# An antibody Fv against a Prosthecochloris coiled coil protein

The starting design is an antibody Fv with no reliably predicted position on its target, a coiled coil domain-containing protein from Prosthecochloris. Structures and effects alike come from a model's prediction of the interface, with nothing measured in a laboratory.

Target, possibly a single domain: MSDKQDFRDRISNQLNVWEAQIDKLKAQIDEASADMKAEYYKKLDELKERREEVKKQFEEVRHSGESSWENLKNKVEKNTDDLKESFDSFINRLKQ

Starting design: VH: EVQLVESGGGLVQPGGSLRLSCAASEFTLSNYEMSWVRQAPGKGLEWVSVIASSGIIDYADSVKGRFTISRDSSKNTLYLQMNSLRAEDTAVYYCARDEDYNGFQYWGQGTLVTVSS VL: DIQMTQPPSPLFASVGDRVTITCRASQSIGNYLAWYQQKPGKAPKLLIYKASTLHSGVPSRFSGSGSETEFTLTISSLQPDDFATYYCQQDSSYPLTFGQGTKVEIK

Structure prediction before any mutation:
Amino acid sequence: MSDKQDFRDRISNQLNVWEAQIDKLKAQIDEASADMKAEYYKKLDELKERREEVKKQFEEVRHSGESSWENLKNKVEKNTDDLKESFDSFINRLKQ
Amino acid sequence: EVQLVESGGGLVQPGGSLRLSCAASEFTLSNYEMSWVRQAPGKGLEWVSVIASSGIIDYADSVKGRFTISRDSSKNTLYLQMNSLRAEDTAVYYCARDEDYNGFQYWGQGTLVTVSS
Amino acid sequence: DIQMTQPPSPLFASVGDRVTITCRASQSIGNYLAWYQQKPGKAPKLLIYKASTLHSGVPSRFSGSGSETEFTLTISSLQPDDFATYYCQQDSSYPLTFGQGTKVEIK
């Protein structure tokens, strides 16, 4: 119970954090030089697409029975951690 | 900014059919888990159906086999096809956006379905 | 299916009162409990999700507590705008289910 609750809370909250970050990043990219805007928007679109994929996988866990829960949970956790690193890396690039 | 606008309600006889629509704006509907929730006059809220962004669909037992949820990405619209309508289906029908365990944060204003002879 | 029970309605109160509305789940739902406010002719408005998290824009006089099967919505000092019907809803498993509602009426 608490392990499942901790997982659900972490993923749900992280998805919400990324949704807010995407809006903020759009504003930051609009302030970047014209030469870099296209590259930065392409990267942002890739992050948005990956966030949507994590969200779909999380929904599969929400609707799954017990038989496949553990494998789906592990996949979602790994993909969330990987995406978090990609978001953090991109945010740091924009600061430079 | 996020808006949901239901339509398609009206008066129908028992055994009849109606199709409800929910037009979404300021977000891509197919990227979110969407539900229909209904409220009979003077009564409480009842969850009816969901379509997840992944395409997973579920229904309340009271409507299974009679109602079909769907969406059209090109029109950014959610649908509820209601067949074999009964008097107890009389309600205001809301569409709502599910926020992944964070409740239903966005609701339409509802559309009234009246099932009466 | 998980049944959500709210004790008897209406609940009579005066402006300034501390109002407590309870909600019981028929089995454990962890903290996956939302509270909604609804006024006549209007769609519900989310107040609280995950039992105790205040939704953006909701006044701080609203708070939620509880876990597992017992939950409470508290209005620390009732305002005229708070006379409405309040619903709890479990968000743990499908089918999603609501309590029957508790109407807060002027005393």
């Amino acid at each position: 119970m608490s392990d499942k609750q901790d997982f659900r809370d972490r993923i749900s909250n992280q998805l919400n954090v990324w949704e807010a970050q995407i809006d903020k990043l759009k504003a930051q990219i609009d302030e970047a030089s014209a030469d870099m805007k296209a590259e930065y928007y392409k990267k942002l679109d890739e992050l948005k697409e990956r966030r949507e994929e994590v969200k779909k996988q999380f929904e599969e866990v929400r609707h799954s029975g017990e038989s496949s829960w553990e494998n789906l949970k592990n996949k979602v956790e790994k993909n969330t951690d990987d995406l978090k690193e990609s978001f953090d890396s991109f945010i740091n690039r924009l600061k430079q | 900014e996020v808006q949901l606008v239901e339509s398609g309600g009206g008066l129908v006889q028992p055994g009849g059919s109606l199709r409800l629509s929910c037009a979404a704006s300021e977000f891509t509907l197919s990227n979110y888990e969407m539900s229909w929730v209904r409220q009979a006059p003077g009564k409480g809220l009842e969850w009816v159906s969901v379509i997840a962004s992944s395409g997973i669909i579920d229904y309340a037992d009271s409507v299974k086999g009679r109602f079909t949820i769907s969406r059209d990405s090109s029109k950014n619209t959610l649908y509820l096809q209601m067949n074999s309508l009964r008097a107890e289906d009389t309600a205001v029908y809301y569409c709502a956006r599910d926020e992944d365990y964070n409740g239903f944060q966005y609701w339409g204003q509802g559309t009234l379905v009246t099932v009466s002879s | 299916d998980i049944q959500m029970t709210q004790p008897p309605s209406p609940l009579f109160a005066s402006v300034g009162d501390r109002v407590t509305i309870t909600c019981r789940a028929s089995q454990s739902i962890g903290n996956y409990l939302a509270w909604y406010q609804q006024k006549p002719g209007k769609a519900p408005k989310l107040l609280i999700y995950k039992a105790s998290t205040l939704h953006s824009g909701v006044p701080s006089r609203f708070s939620g507590s509880g876990s597992e099967t017992e939950f409470t919505l508290t209005i620390s000092s009732l305002q005229p705008d708070d006379f409405a019907t309040y619903y709890c809803q479990q968000d743990s498993s499908y089918p999603l289910t609501f309590g029957q509602g508790t109407k807060v009426e002027i005393k």

Numbering is sequential along each chain. The prefixes H: and L: mark the heavy and light chains, and unprefixed residues belong to the target. Each variant is compared with the parent sequence, the best design up to that point.

## The heavy-chain loops and CDR-L1

The variant H:D100I/L:N31T is predicted to stabilize the complex and becomes the parent sequence. The Fv now has a defined position: H:I100 in CDR-H3 rests against K55, F58 and E59, while L:T31 in CDR-L1 hydrogen-bonds to Q5. Isoleucine plausibly suits nonpolar F58 and acidic E59 better than aspartate does, although either mutation could be responsible.

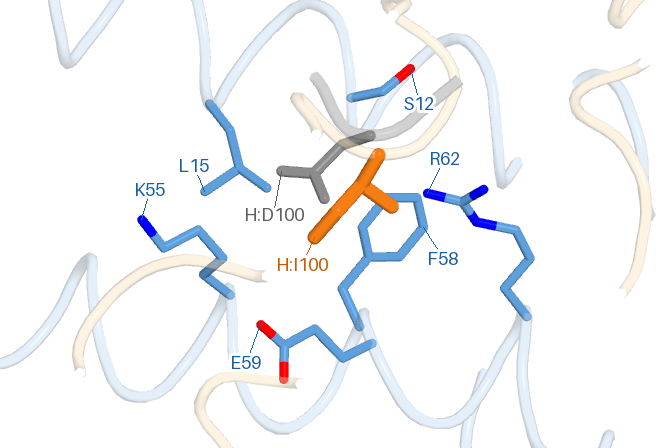
H:D100I near K55, F58 and E59, with the old side chain gray, the new one orange and target residues blue. The close-ups each come from a single predicted structure, whose polar contacts are dashed; the text counts only contacts that most of the models share.

H:Y32K has a neutral predicted effect and is not kept. In CDR-H1, a hydrogen bond to E19 becomes a salt bridge. The lysine also approaches the positive K55, and H:R97 loses its own bridge to E19, so the changes may cancel.

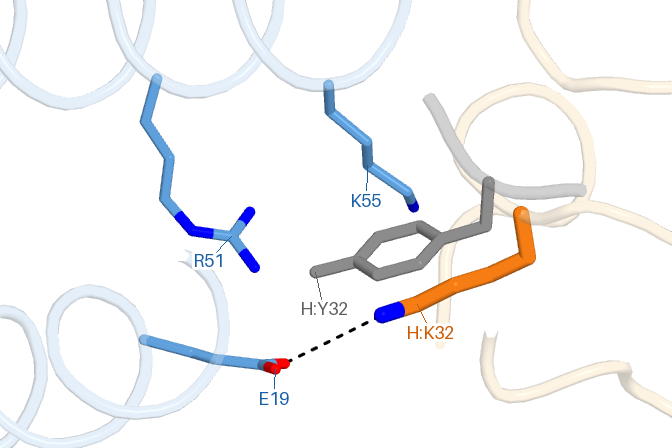
H:Y32K beside E19, R51 and K55.

H:E33R/H:I100V brings a large predicted loss and is discarded. The model can no longer place the Fv reliably. H:E33 forms a salt bridge with R62 in the parent sequence, so arginine may be repelled there, while the smaller valine may cover F58 less well.

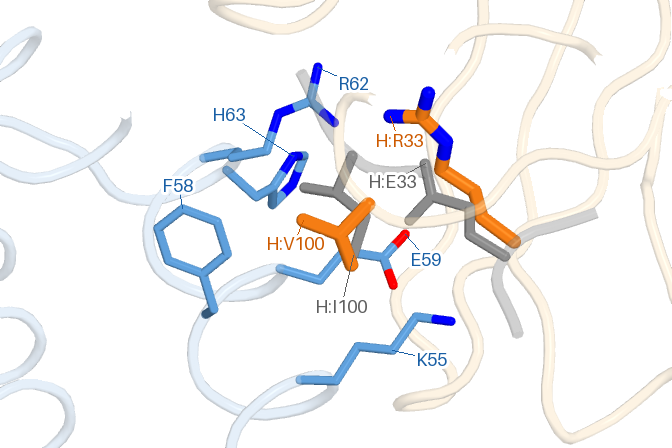
H:E33R/H:I100V with F58, E59 and R62.

## The loops around R62

With L:D91E/L:Y94R, the Fv is much less likely to bind, by the model, and the parent sequence stays. In CDR-L3, L:D91 ordinarily pairs with R62, and L:Y94 lies against R62 and H63. A longer acid and a new positive charge could each disturb this arrangement, and no clear binding mode remains.

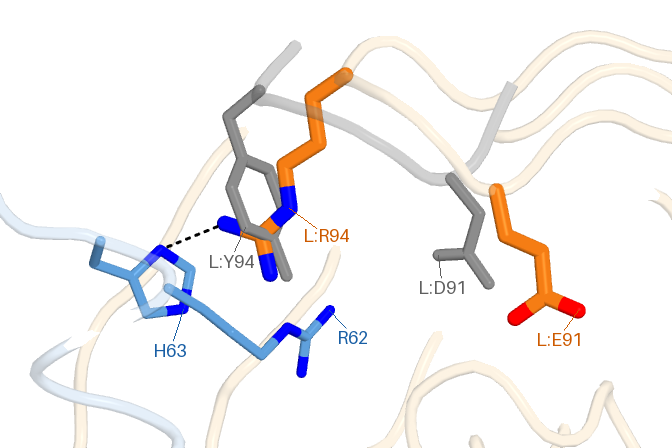
L:D91E/L:Y94R next to R62 and H63.

H:Y101F leaves predicted binding essentially unchanged and is not adopted. Either ring at this CDR-H3 position contacts R8, F58 and R62, suggesting that the hydroxyl contributes little.

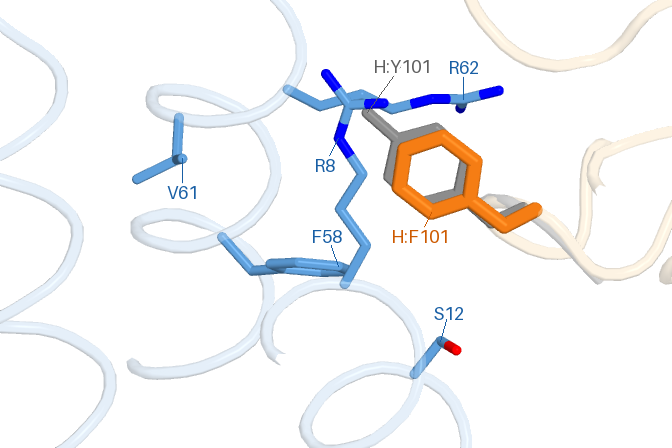
H:Y101F among R8, F58 and R62.

For H:Y101W/L:Y94R, the predicted effect is strongly negative, and the pair is dropped. Both tyrosines that touch R62 are replaced, one by a bulkier ring and one by a cation, and the Fv's placement becomes uncertain.

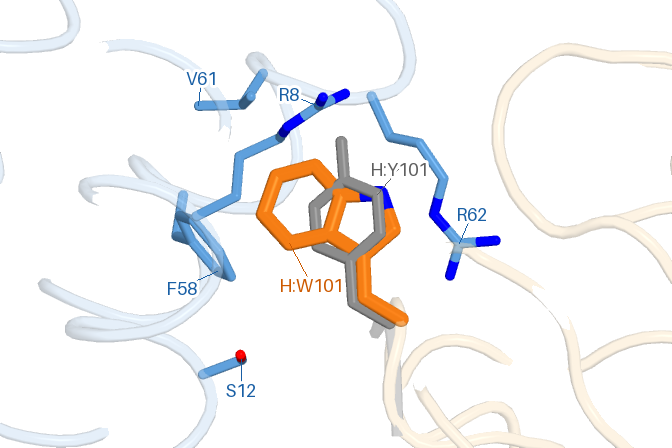
H:Y101W overlaid on the parent complex, near R8, F58 and R62.

L:Y94R alone is predicted to weaken binding and is rejected. Arginine stays against H63 and hydrogen-bonds to it, but the ring's packing with R62 gives way to a probably repulsive meeting of like charges. The loss is smaller than in either double variant, implying that L:D91E and H:Y101W each add harm in that background.

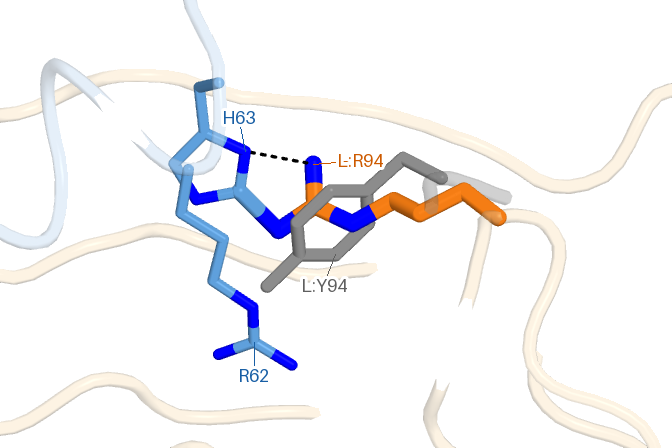
L:Y94R beside R62 and H63.

H:S53T/H:I100D is predicted to destabilize the complex and is set aside. In the parent sequence, H:S53 of CDR-H2 touches K56 and hydrogen-bonds to E59. With aspartate back at H:100, the Fv again lacks a defined position. This fits a preference for a nonpolar residue beside F58, although the threonine may contribute.

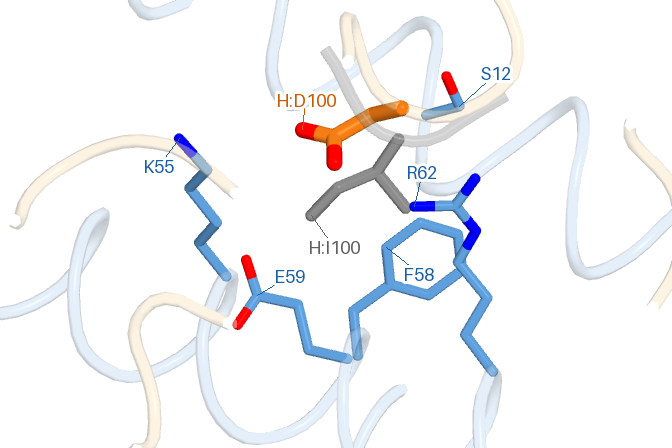
H:I100D with K55, F58 and E59.

H:Y101K/L:G30Y gives a large predicted loss and goes no further. Lysine replaces a ring lying between the positive R8 and R62, and tyrosine adds bulk where glycine only grazes Q5. Repulsion and crowding are both plausible, but there is no dependable structure to distinguish them.

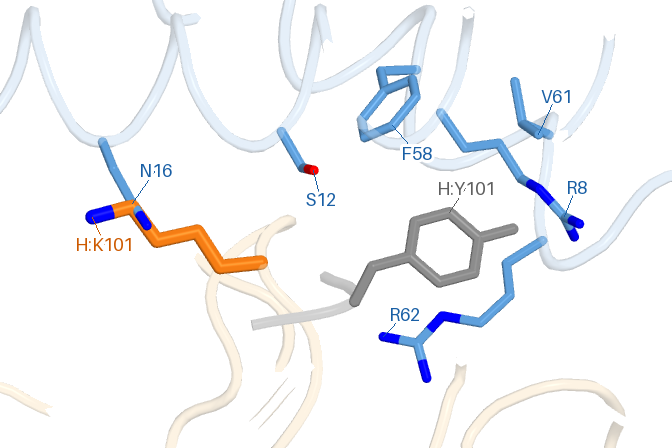
H:Y101K superimposed on the parent complex, with R8, F58 and R62.

L:Y94F is predicted to strengthen binding and enters the parent sequence. Phenylalanine preserves the packing with R62 and H63. Nearby, H:E33 gains contact with H63 and H:Y101 hydrogen-bonds to R8, while L:D91 loses its salt bridge to R62. The hydroxyl appears dispensable, though these mixed shifts do not clearly explain the gain.

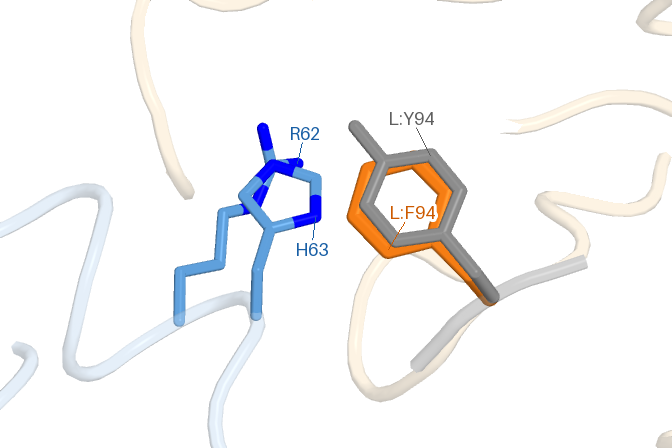
L:Y94F against R62 and H63.

H:D98E makes no appreciable predicted difference, so the parent sequence stands. Either acid at this CDR-H3 position forms a salt bridge with R62, and some contacts elsewhere lapse, including that of H:S53 with K56.

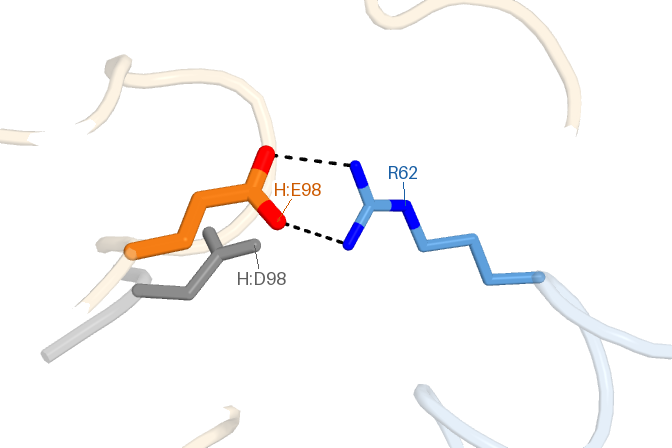
H:D98E next to R62.

## The CDR-H1 edge and neighboring loops

The predicted effect of H:N31K is negligible, and it is not retained. Lysine keeps the packing with E52 and the backbone hydrogen bond to K55, and adds a salt bridge to E52. Losses elsewhere, including the hydrogen bond from H:Y101 to R8, may offset it.

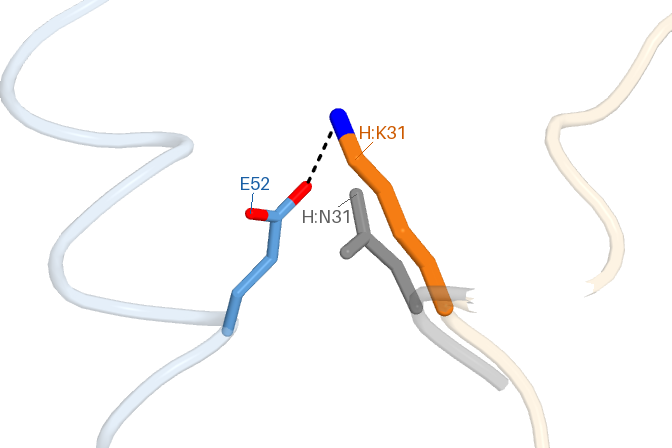
H:N31K beside E52.

H:N31L/L:F94L is predicted to weaken binding sharply and is discarded. Leucines replace a polar residue beside E52 and the ring against R62 and H63, and the model finds no convincing placement. Losing the flat aromatic surface may matter, but neither mutation is isolated.

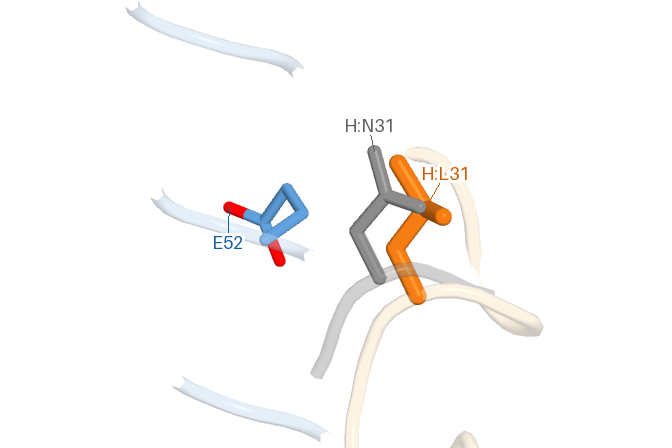
H:N31L beside E52.

With H:E33V/H:E99Q, the Fv is about as likely to bind, by the model, and the parent sequence is unchanged. Valine gives up the salt bridge to R62 and the hydrogen bond to H63, but meets E59 without a like charge. In CDR-H3, glutamine hydrogen-bonds to E19, whereas glutamate has no steady partner. Gains and losses may balance.

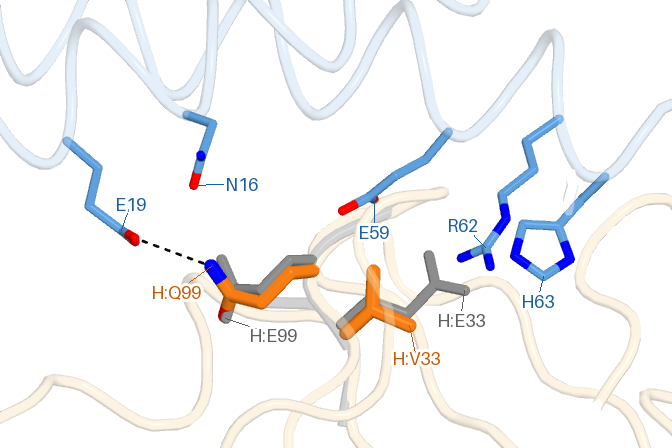
H:E33V/H:E99Q with E19, E59, R62 and H63.

H:S53D/L:Y32V has a negative predicted effect and is rejected. The aspartate sits near the acidic E52 and E59 and loses serine's side-chain hydrogen bond to E59. Valine still touches R8 but lacks tyrosine's hydrogen bonds to D9 and the Q5 backbone. Either change could account for the result.

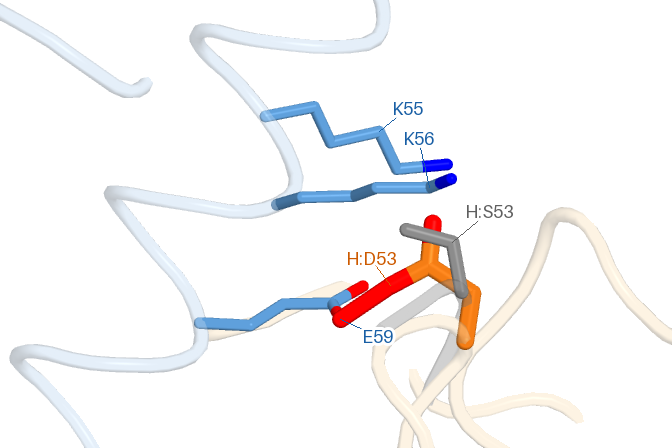
H:S53D near K55, K56 and E59.

## CDR-H3 and CDR-L3

H:E99Q/L:S92D yields a predicted gain, and both mutations are carried forward. Glutamine again hydrogen-bonds to E19. Where L:S92 only brushes R8, aspartate makes a salt bridge and a backbone hydrogen bond. Each change complements the local target charge, though their shares remain unresolved.

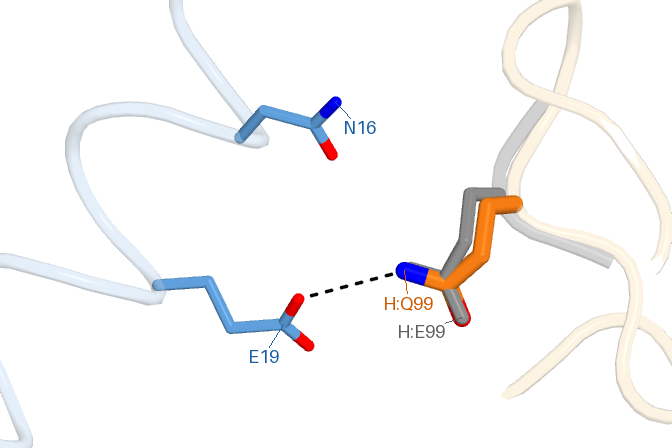
H:E99Q with N16 and E19.

L:F94I makes the Fv less likely to bind, by the model, so phenylalanine stays. Isoleucine reaches H63 but not R62, and H:I100 also loses contact with R62. A branched aliphatic side chain seems a poor substitute for a ring against this arginine.

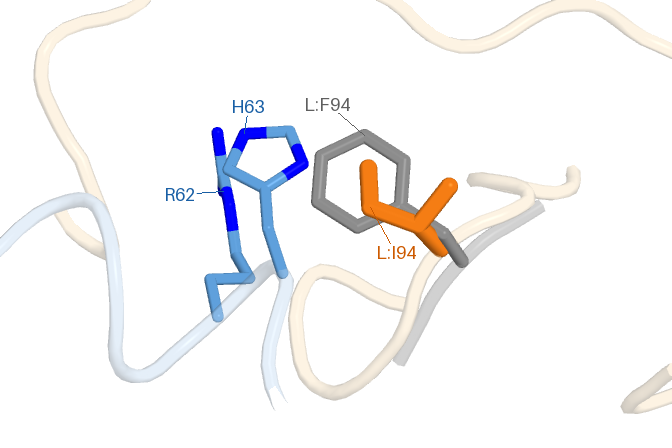
L:F94I near R62 and H63.

H:D98E, made in the current parent sequence, is predicted to stabilize the complex and is kept. The salt bridge to R62 persists, H:Q99 gains a hydrogen bond to N16, and L:K50 pairs with D9, while H:R97 loses its bridge to E19. Because the same mutation is neutral before H:E99Q/L:S92D, the longer acid may help only alongside one or both of those changes.

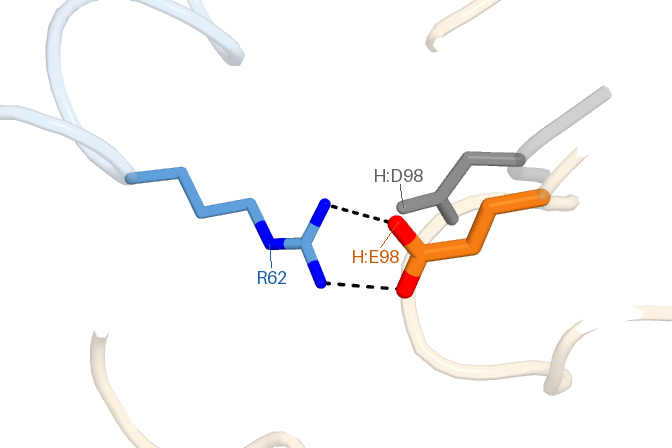
H:D98E with R62.

## The complete interface

This last variant is the best overall, with a large predicted gain over the start. It carries H:D98E/H:E99Q/H:D100I and L:N31T/L:S92D/L:Y94F.

Final design: VH: EVQLVESGGGLVQPGGSLRLSCAASEFTLSNYEMSWVRQAPGKGLEWVSVIASSGIIDYADSVKGRFTISRDSSKNTLYLQMNSLRAEDTAVYYCAREQIYNGFQYWGQGTLVTVSS VL: DIQMTQPPSPLFASVGDRVTITCRASQSIGTYLAWYQQKPGKAPKLLIYKASTLHSGVPSRFSGSGSETEFTLTISSLQPDDFATYYCQQDDSFPLTFGQGTKVEIK

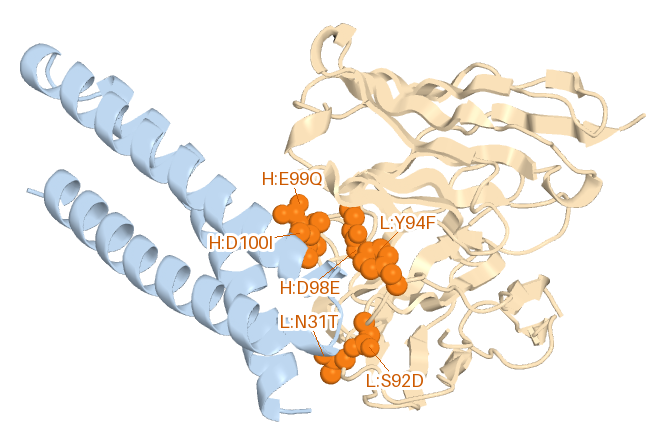
The final complex, with the target pale blue, the binder pale orange and side chains that differ from the start as orange spheres.

The predictions favor a binder that covers F58, R62 and H63 on the helical target with nonpolar and aromatic side chains: isoleucine at H:100, tyrosine or phenylalanine at H:101, and phenylalanine at L:94. Around this center, they favor acids facing the arginines, with H:E98 at R62 and L:D92 at R8, and a neutral amide at H:99 for N16 and E19. Hydroxyl groups complete the rim, where H:S53 and H:S54 meet E59, and L:T31 and L:Y32 meet Q5 and D9.

The predictions disfavor arginine or isoleucine in place of the L:94 ring. Less certainly, since the evidence comes from paired mutations, they argue against acids at H:53 and H:100 near E59, positive charges at H:33 and H:101 near R62, longer or bulkier residues at L:91 and H:101, and loss of the L:32 tyrosine. New lysine salt bridges from H:31 or H:32 offer no predicted advantage.